Designing a nanobody against Yarrowia ubiquitin-related modifier 1

The target is ubiquitin-related modifier 1, a small ubiquitin-like protein from the yeast Yarrowia. The site combines a helical surface bearing tryptophan, histidines and valine with neighbouring loops, and includes several charged side chains.

Target sequence: MQITVEFSGGLETAFDGNKKHVLDVPEGSSVNWLLHHMVETLMPDHKREEGKNIFLQDESVRPGVLVLINDSDWELEGEDQYILQPRDVIIFASTLHGG

Starting nanobody: QVQLVESGGGPVEAGGSLRLSCAASGRDVPPFIMAWFRQAPGKEREFLSVLRLLSDKASIADSVKGRFTMSRDPAKITVYLQMNGLKPEDTAVYYCAASTNPDIKDYSNREDYADWGQGTQVTVSS

Modelled complex:
């Protein structure tokens, strides 16, 4: 099934600056699965540790990263245990302004 | 599915050490969880350790805690089991297992691992 992932607020730097990714994911995949998949498949091998540090803490998104599932805060949807649906749009945005 | 290949087994004297390796290959999506199990003749497979590849967090079974440690090569999908202070009761076939389900709650449930290696024999002589 197909989903869209978007990054903003500087998080896209962990993914070669690409803000939008259209992914084909297995049915029944959780958002937790998606976090693992993006690190292992979308981050460059030689920068994966740096990308992880920008994006994650202890396998969860870092404090200050907003996660929206179809424009709803993921906290309302079950966070990383939300089961992805066809054509979901998942947005990861840093809420910190940087230069 | 991934292909798992264990190595590093063999004979060793009691009190000795061995380091087992498990290399994962052959799929577009690498595993998220890798684990070590062992099976002595006539016994059930016993969970030893697990590593979560995203966080590098490891868990070790109480029966081998303090003697065995699990680690990975940060550059590739290879995990290790360092076994120190080996005893004759550690004699077994050691298996590597892998899962792409990061939501496993009980790491000792062998049914939660889709991929298994062929095993490597460890024989500890007294």
């Amino acid at each position: 099934m197909q989903i869209t992932v978007e990054f903003s607020g500087g998080l896209e730097t962990a993914f070669d600056g690409n803000k939008k990714h259209v992914l084909d994911v297995p049915e029944g995949s959780s958002v937790n699965w998606l976090l693992h998949h993006m690190v292992e498949t979308l981050m460059p091998d030689h920068k994966r540790e740096e990308g992880k540090n920008i994006f994650l803490q202890d396998e969860s998104v870092r404090p200050g990263v907003l996660v929206l599932i179809n424009d709803s805060d993921w906290e309302l949807e079950g966070e990383d245990q939300y089961i992805l649906q066809p054509r979901d749009v998942i947005i990861f945005a840093s809420t910190l302004h940087g230069g | 599915q991934v292909q798992l290949v264990e190595s590093g087994g063999g004979p060793v004297e009691a009190g000795g050490s061995l380091r087992l390796s498990c290399a994962a290959s052959g799929r577009d999506v690498p595993p998220f969880i890798m684990a070590w199990f062992r099976q002595a003749p006539g016994k059930e497979r016993e969970f030893l350790s697990v590593l979560r590849l995203l966080s590098d967090k490891a868990s070790i079974a109480d029966s081998v805690k303090g003697r065995f440690t699990m680690s990975r090569d940060p550059a590739k999908i290879t995990v290790y089991l360092q076994m120190n202070g080996l005893k004759p009761e550690d004699t077994a076939v050691y298996y590597c297992a892998a899962s792409t389900n990061p939501d496993i709650k009980d790491y000792s449930n062998r049914e939660d691992y889709a991929d298994w290696g062929q095993g490597t024999q460890v024989t500890v002589s007294s």

Numbering is sequential along each chain, with no antibody scheme applied. Initially, the binder's CDR1 and CDR3 loops meet target Trp33 and His36, while CDR2 reaches target Val39, Lys52, Leu56 and Glu59. All structures and outcomes here are computed with a structural model and have not been verified by measurement. Every mutation is in the binder, and each mutant is made from the running best and compared with it.

1. What does moving a side-chain branch do, as in Leu54→Ile in CDR2? Predicted binding is improved, and this mutant becomes the running best. Isoleucine keeps the packing against target His36, Val39, Leu56 and Glu59 and the backbone hydrogen bond to target Lys52, though it stops packing against that lysine. The lysine gains a salt bridge with binder Asp56 and a backbone hydrogen bond with binder Leu53, and binder Pro30 reaches target Thr41. These gains may outweigh the contacts CDR3 loses with target Ser30, Asn32 and Gln81.

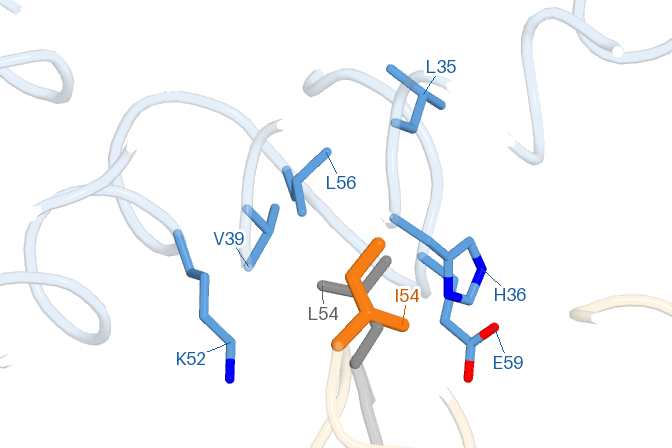
Leu54→Ile is shown with the old side chain gray, the new one orange, and target residues including His36, Val39, Lys52 and Leu56 blue. In every panel, a dashed line is a polar contact in that particular model; some don't hold up in repeat predictions, and the text doesn't count them.

2. How does Asp56→Glu fare, lengthening a CDR2 acid by one carbon? Predicted affinity falls sharply. The aspartate forms a salt bridge with target Lys52 while lying near the negative target Glu49. A longer acid might disturb that balance, but the mutant cannot be placed reliably on the target, so its contacts are unknown.

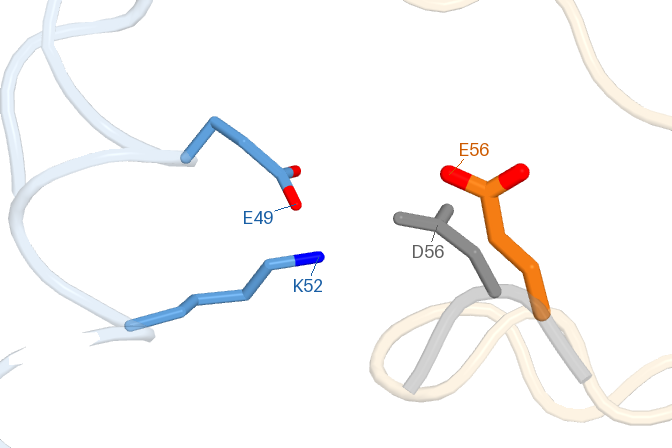
Asp56→Glu is shown beside target Glu49 and Lys52.

3. What happens when Val29→Gln/Arg52→Ile/Ile54→Ser/Pro102→Glu changes all three CDRs? Predicted binding is much weaker, and no convincing complex emerges. Three nonpolar binder residues that lie against the target helix become polar, and binder Arg52 gives up the charge that pairs with target Glu59. Any of these changes could contribute.

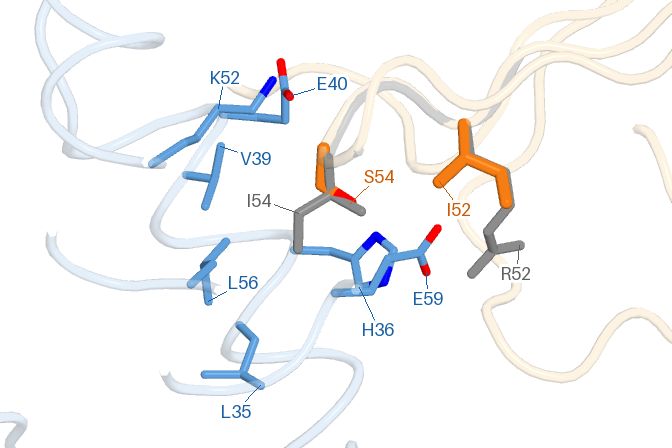
Ile54→Ser and Arg52→Ile are overlaid on the earlier design's pose, with target His36, Val39, Leu56 and Glu59.

4. What comes of swapping an acid for its amide, with Asp103→Asn in CDR3? This is predicted to impair binding severely. The aspartate hydrogen-bonds to target Asn32. Asparagine could in principle do likewise, so that contact alone does not explain the result, and the mutant's position is too uncertain to tell us more.

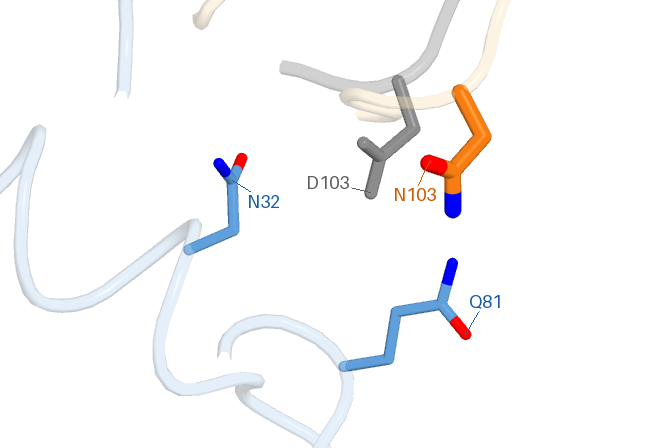
Asp103→Asn appears with target Asn32 and Gln81.

5. Where does Pro30→His/Phe32→Gln/Arg52→Tyr/Pro102→Leu take us? Predicted affinity decreases greatly, leaving the bound arrangement unresolved. In the running best, binder Phe32 rests against target Trp33, His36 and His37, and binder Pro102 shares the first two. Losing that ring packing is one plausible cause, alongside removing the salt bridge to target Glu59 and replacing the proline beside target Glu40 and Thr41.

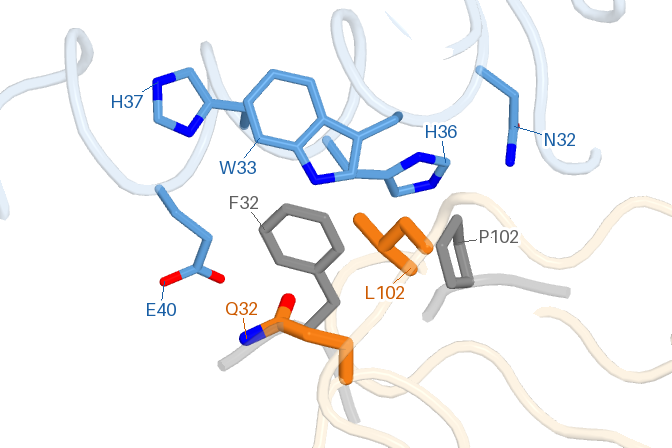
Phe32→Gln and Pro102→Leu are drawn with target Trp33, His36 and His37.

6. What should we expect from the mostly conservative set Phe32→Tyr/Ser55→Gly/Lys57→Arg/Asp103→Glu? Predicted binding is greatly reduced, with no dependable structure to inspect. Glycine removes the serine hydroxyl at a hydrogen-bonding contact with target Glu59, tyrosine adds a hydroxyl near the target's rings, and glutamate lengthens the partner of target Asn32. Binder Lys57 only grazes target Asp58 beforehand, but no mutation here can be singled out or excused.

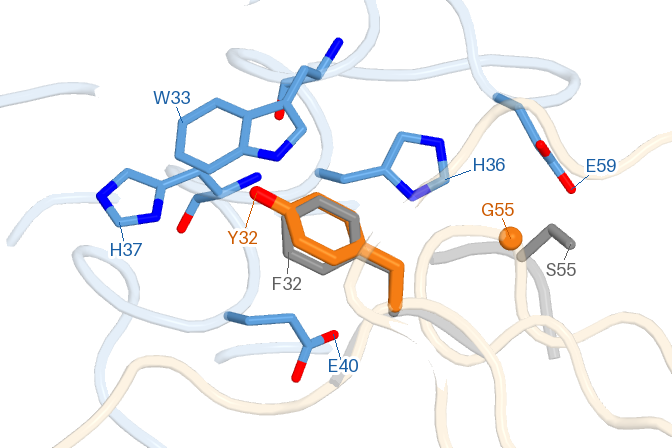
Phe32→Tyr and Ser55→Gly are laid onto the earlier design's pose, near target Trp33, His36, His37 and Glu59.

7. What does Pro102→Glu in CDR3 do by itself? Predicted affinity falls steeply, and the model finds no clear way to seat the binder. Proline lies against target Trp33 and His36 and restricts its own backbone. A flexible, charged side chain probably serves poorly in both roles.

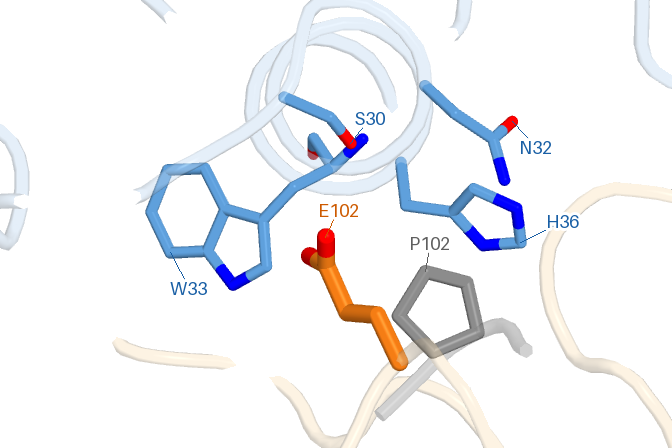
Pro102→Glu is superimposed on the earlier design's pose, with target Asn32, Trp33 and His36.

8. How about four consecutive CDR2 mutations, Arg52→Lys/Leu53→Trp/Ile54→Leu/Ser55→Met? Predicted binding is far weaker, and the new contacts cannot be assigned. Binder Arg52 and Ser55 both hold target Glu59 in the running best. Lysine keeps the charge with a different geometry, and methionine lacks serine's hydroxyl, so that polar pairing may suffer.

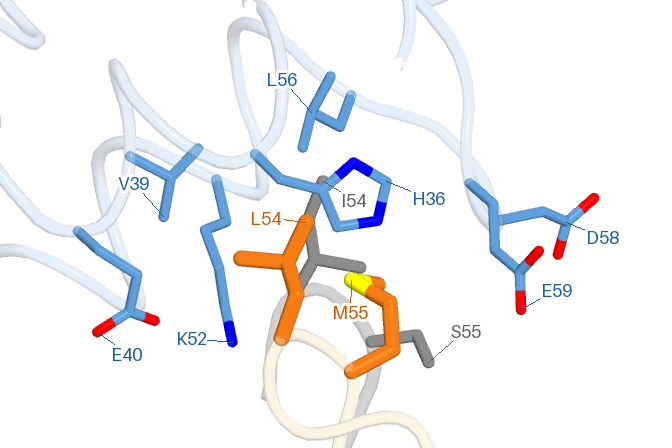
Ile54→Leu and Ser55→Met are shown among target His36, Val39, Leu56, Asp58 and Glu59.

9. What follows from Leu53→Pro in the same loop? The mutation is predicted to impair binding heavily, and the complex is left ill-defined. The leucine packs against target Glu40 and makes a backbone hydrogen bond to target Lys52. Proline has no backbone NH and allows fewer conformations, so it may reshape CDR2.

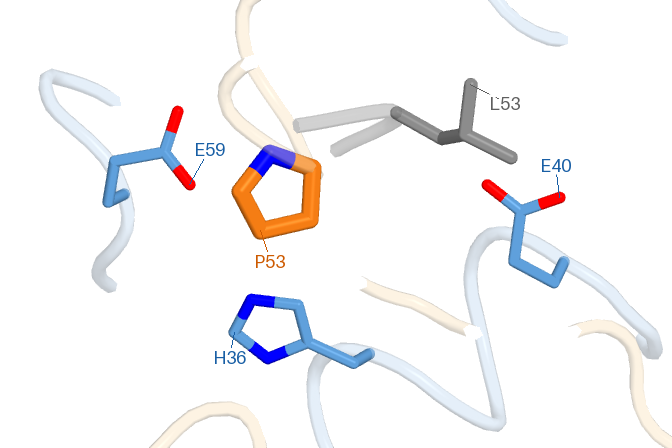
Leu53→Pro appears beside target His36, Glu40 and Glu59.

10. And what of Val29→Phe/Phe32→Pro/Asp56→His/Pro102→Leu? Predicted affinity decreases markedly, without a trustworthy placement on the target. All three binder residues that pack against target Trp33 change at once, and the acid paired with target Lys52 disappears. Either disruption might account for the outcome.

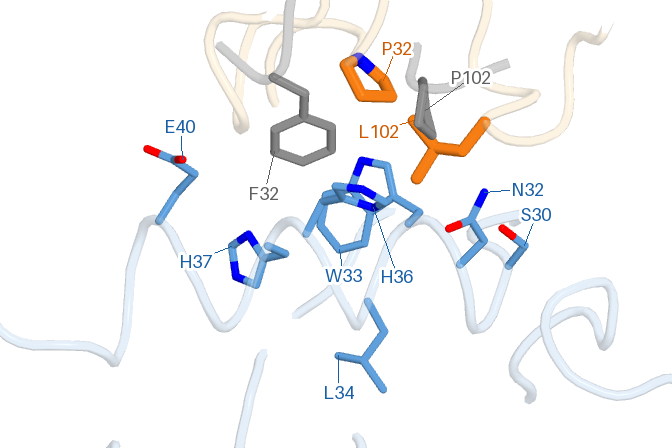
Pro102→Leu and Phe32→Pro are drawn with target Asn32, Trp33, His36 and His37.

11. How do the polar replacements Pro30→Asn/Leu53→Lys/Ser55→Thr/Asp56→Gln perform? Predicted binding is strongly reduced. Binder Pro30 and Leu53 both lean on target Glu40, and although a lysine might pair with that acid, no reliable structure supports the idea. Altered packing there, an extra methyl beside target Glu59, or removal of the salt bridge to target Lys52 could each matter.

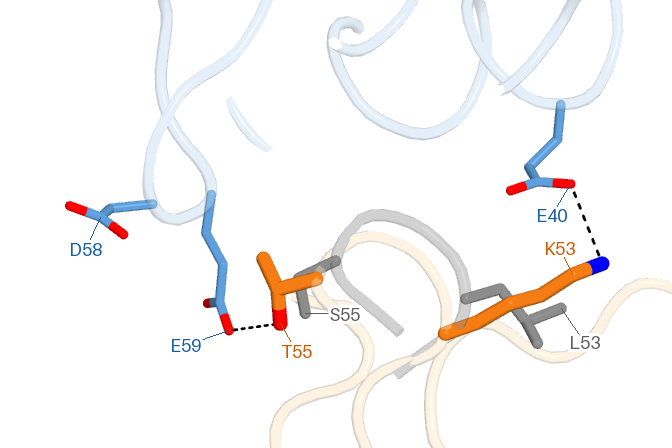
Ser55→Thr and Leu53→Lys are shown with target Glu40, Asp58 and Glu59.

12. What happens with Val29→Phe/Leu53→Trp/Ile54→Leu/Ile104→Phe, spread over all three CDRs? Predicted affinity rises, and all four mutations pass into the running best. Binder Phe29 packs against target His37 and Thr41, where valine met target Trp33 and His37. Binder Leu54 again packs against target Lys52, and CDR3 regains its contacts with target Ser30, Asn32 and Gln81. Meanwhile, binder Trp53 only brushes target Glu40 and loses its backbone hydrogen bond, binder Asp56 loses its salt bridge, and binder position 104 still has no lasting contact. No single mutation earns the credit. Since Trp53 and Leu54 also occur in mutant 8, suspicion there shifts toward Arg52→Lys and Ser55→Met.

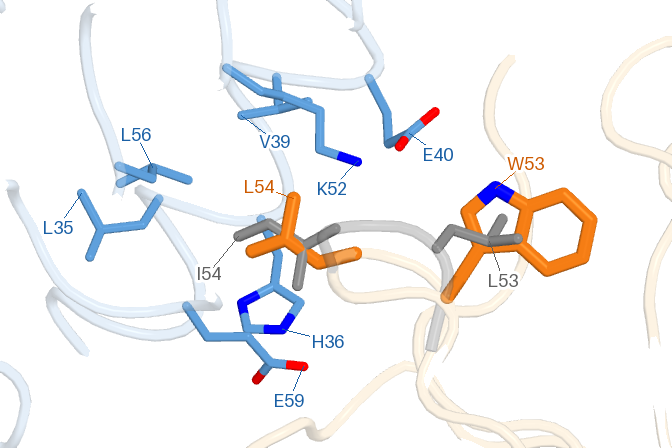
Ile54→Leu and Leu53→Trp appear among target His36, Val39, Glu40, Lys52 and Leu56.

13. What does an aromatic ring do in CDR2, with Leu54→Phe? Predicted binding becomes much weaker, and the binder's orientation is uncertain. Leucine fits among target His36, Val39, Lys52, Leu56 and Glu59. A broad, rigid ring is probably too bulky for that space.

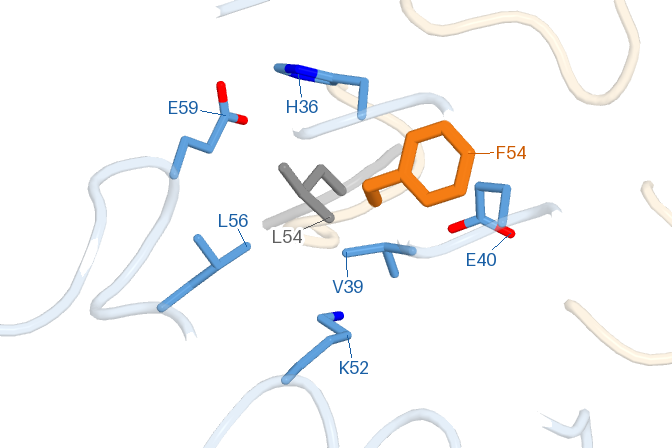
Leu54→Phe is overlaid on the earlier design's pose, with target His36, Val39, Lys52 and Leu56.

14. How does Ile33→Ala/Ser108→Glu/Arg110→Tyr/Asp112→Glu, in CDR1 and CDR3, turn out? Predicted affinity falls a long way, and no credible bound structure results. None of the four original residues touches the target consistently, so direct contacts offer no explanation. Changes in loop support or overall charge are possibilities.

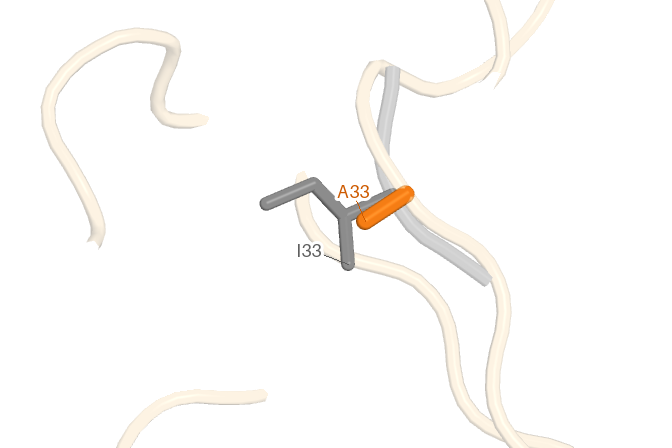
Ile33→Ala is laid onto the earlier design's pose, with no target residue near enough to draw.

15. What if Leu54→Val shortens that CDR2 side chain by one carbon? Predicted binding is reduced drastically, with no well-defined complex. Valine branches at the same point as the isoleucine of mutant 1, so branching alone is an unlikely cause, although the surrounding sequence now differs. It may be too short to fill the space between target His36, Val39 and Leu56.

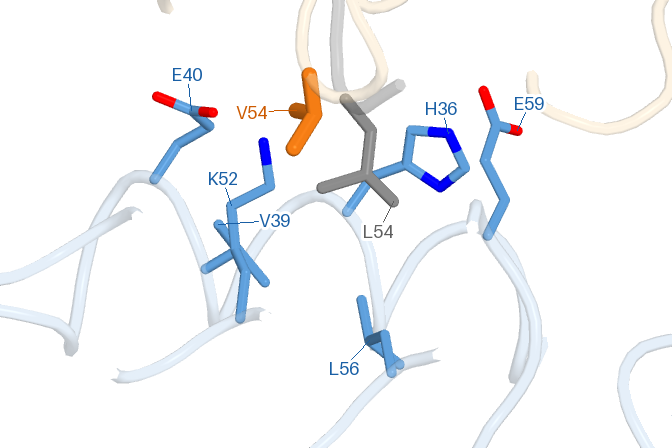
Leu54→Val is superimposed on the earlier design's pose, near target His36, Val39, Lys52 and Leu56.

16. What comes of exchanging one ring for another, with Pro102→Phe in CDR3? Predicted affinity decreases sharply, and the new ring cannot be located with confidence. Proline sits against target Asn32, Trp33 and His36. Glutamate also fares badly here, as do both mutants containing leucine at this position, which suggests that proline's compact shape or backbone constraint matters more than hydrophobicity alone.

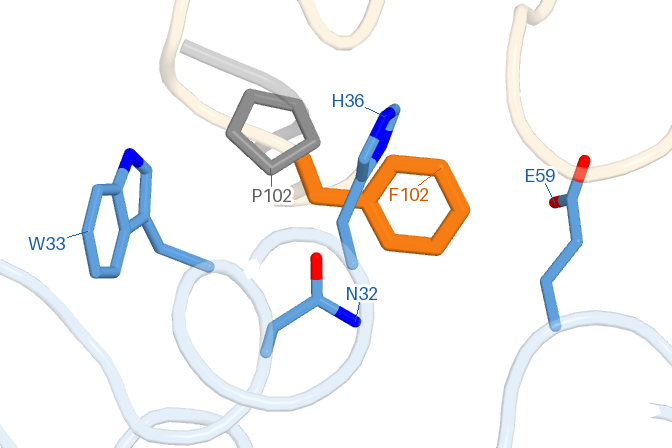
Pro102→Phe is drawn with target Asn32, Trp33, His36 and Glu59.

The overall best is mutant 12. It differs from the start by Val29→Phe/Leu53→Trp/Ile104→Phe, since position 54 returns to leucine. Its predicted binding is much stronger than that of the starting nanobody, and its interface is modelled with moderate confidence.

Final nanobody: QVQLVESGGGPVEAGGSLRLSCAASGRDFPPFIMAWFRQAPGKEREFLSVLRWLSDKASIADSVKGRFTMSRDPAKITVYLQMNGLKPEDTAVYYCAASTNPDFKDYSNREDYADWGQGTQVTVSS

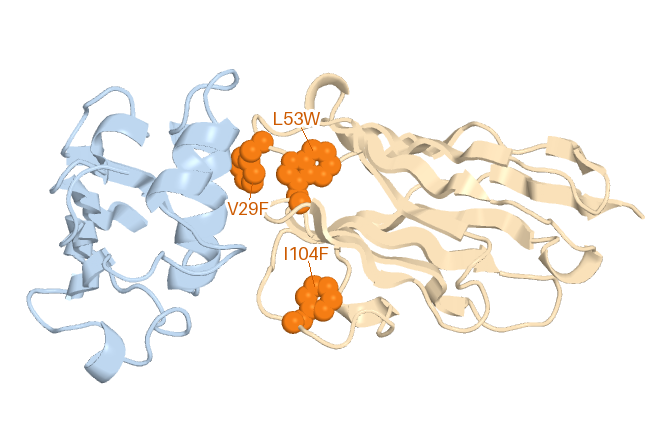
The whole final complex shows the target in pale blue and the binder in pale orange, with side chains that differ from the start as orange spheres.

What, then, does this target want? The predictions favor a medium-sized aliphatic residue at binder position 54, leucine or isoleucine, against target His36, Val39 and Leu56. Around target Trp33 and His36, they favor keeping the binder's aromatic Phe32 and compact Pro102. Binder Phe29 and Pro30 extend the packing along the helix, though Phe29, Trp53 and Phe104 are supported only as a group.

The favored polar contacts are binder Arg52 and Ser55 with target Glu59, and the short acid of binder Asp103 with target Ser30, Asn32 and Gln81. The final model also pairs binder Lys57 with target Asp58 and binder framework Arg72 with target Glu49, so positive side chains face the target's acids.

In the binder, the predictions argue against valine or phenylalanine at 54, proline at 53, glutamate at 56, asparagine at 103, and replacing Pro102. Even conservative swaps, and mutations outside the contact surface, can greatly reduce predicted binding.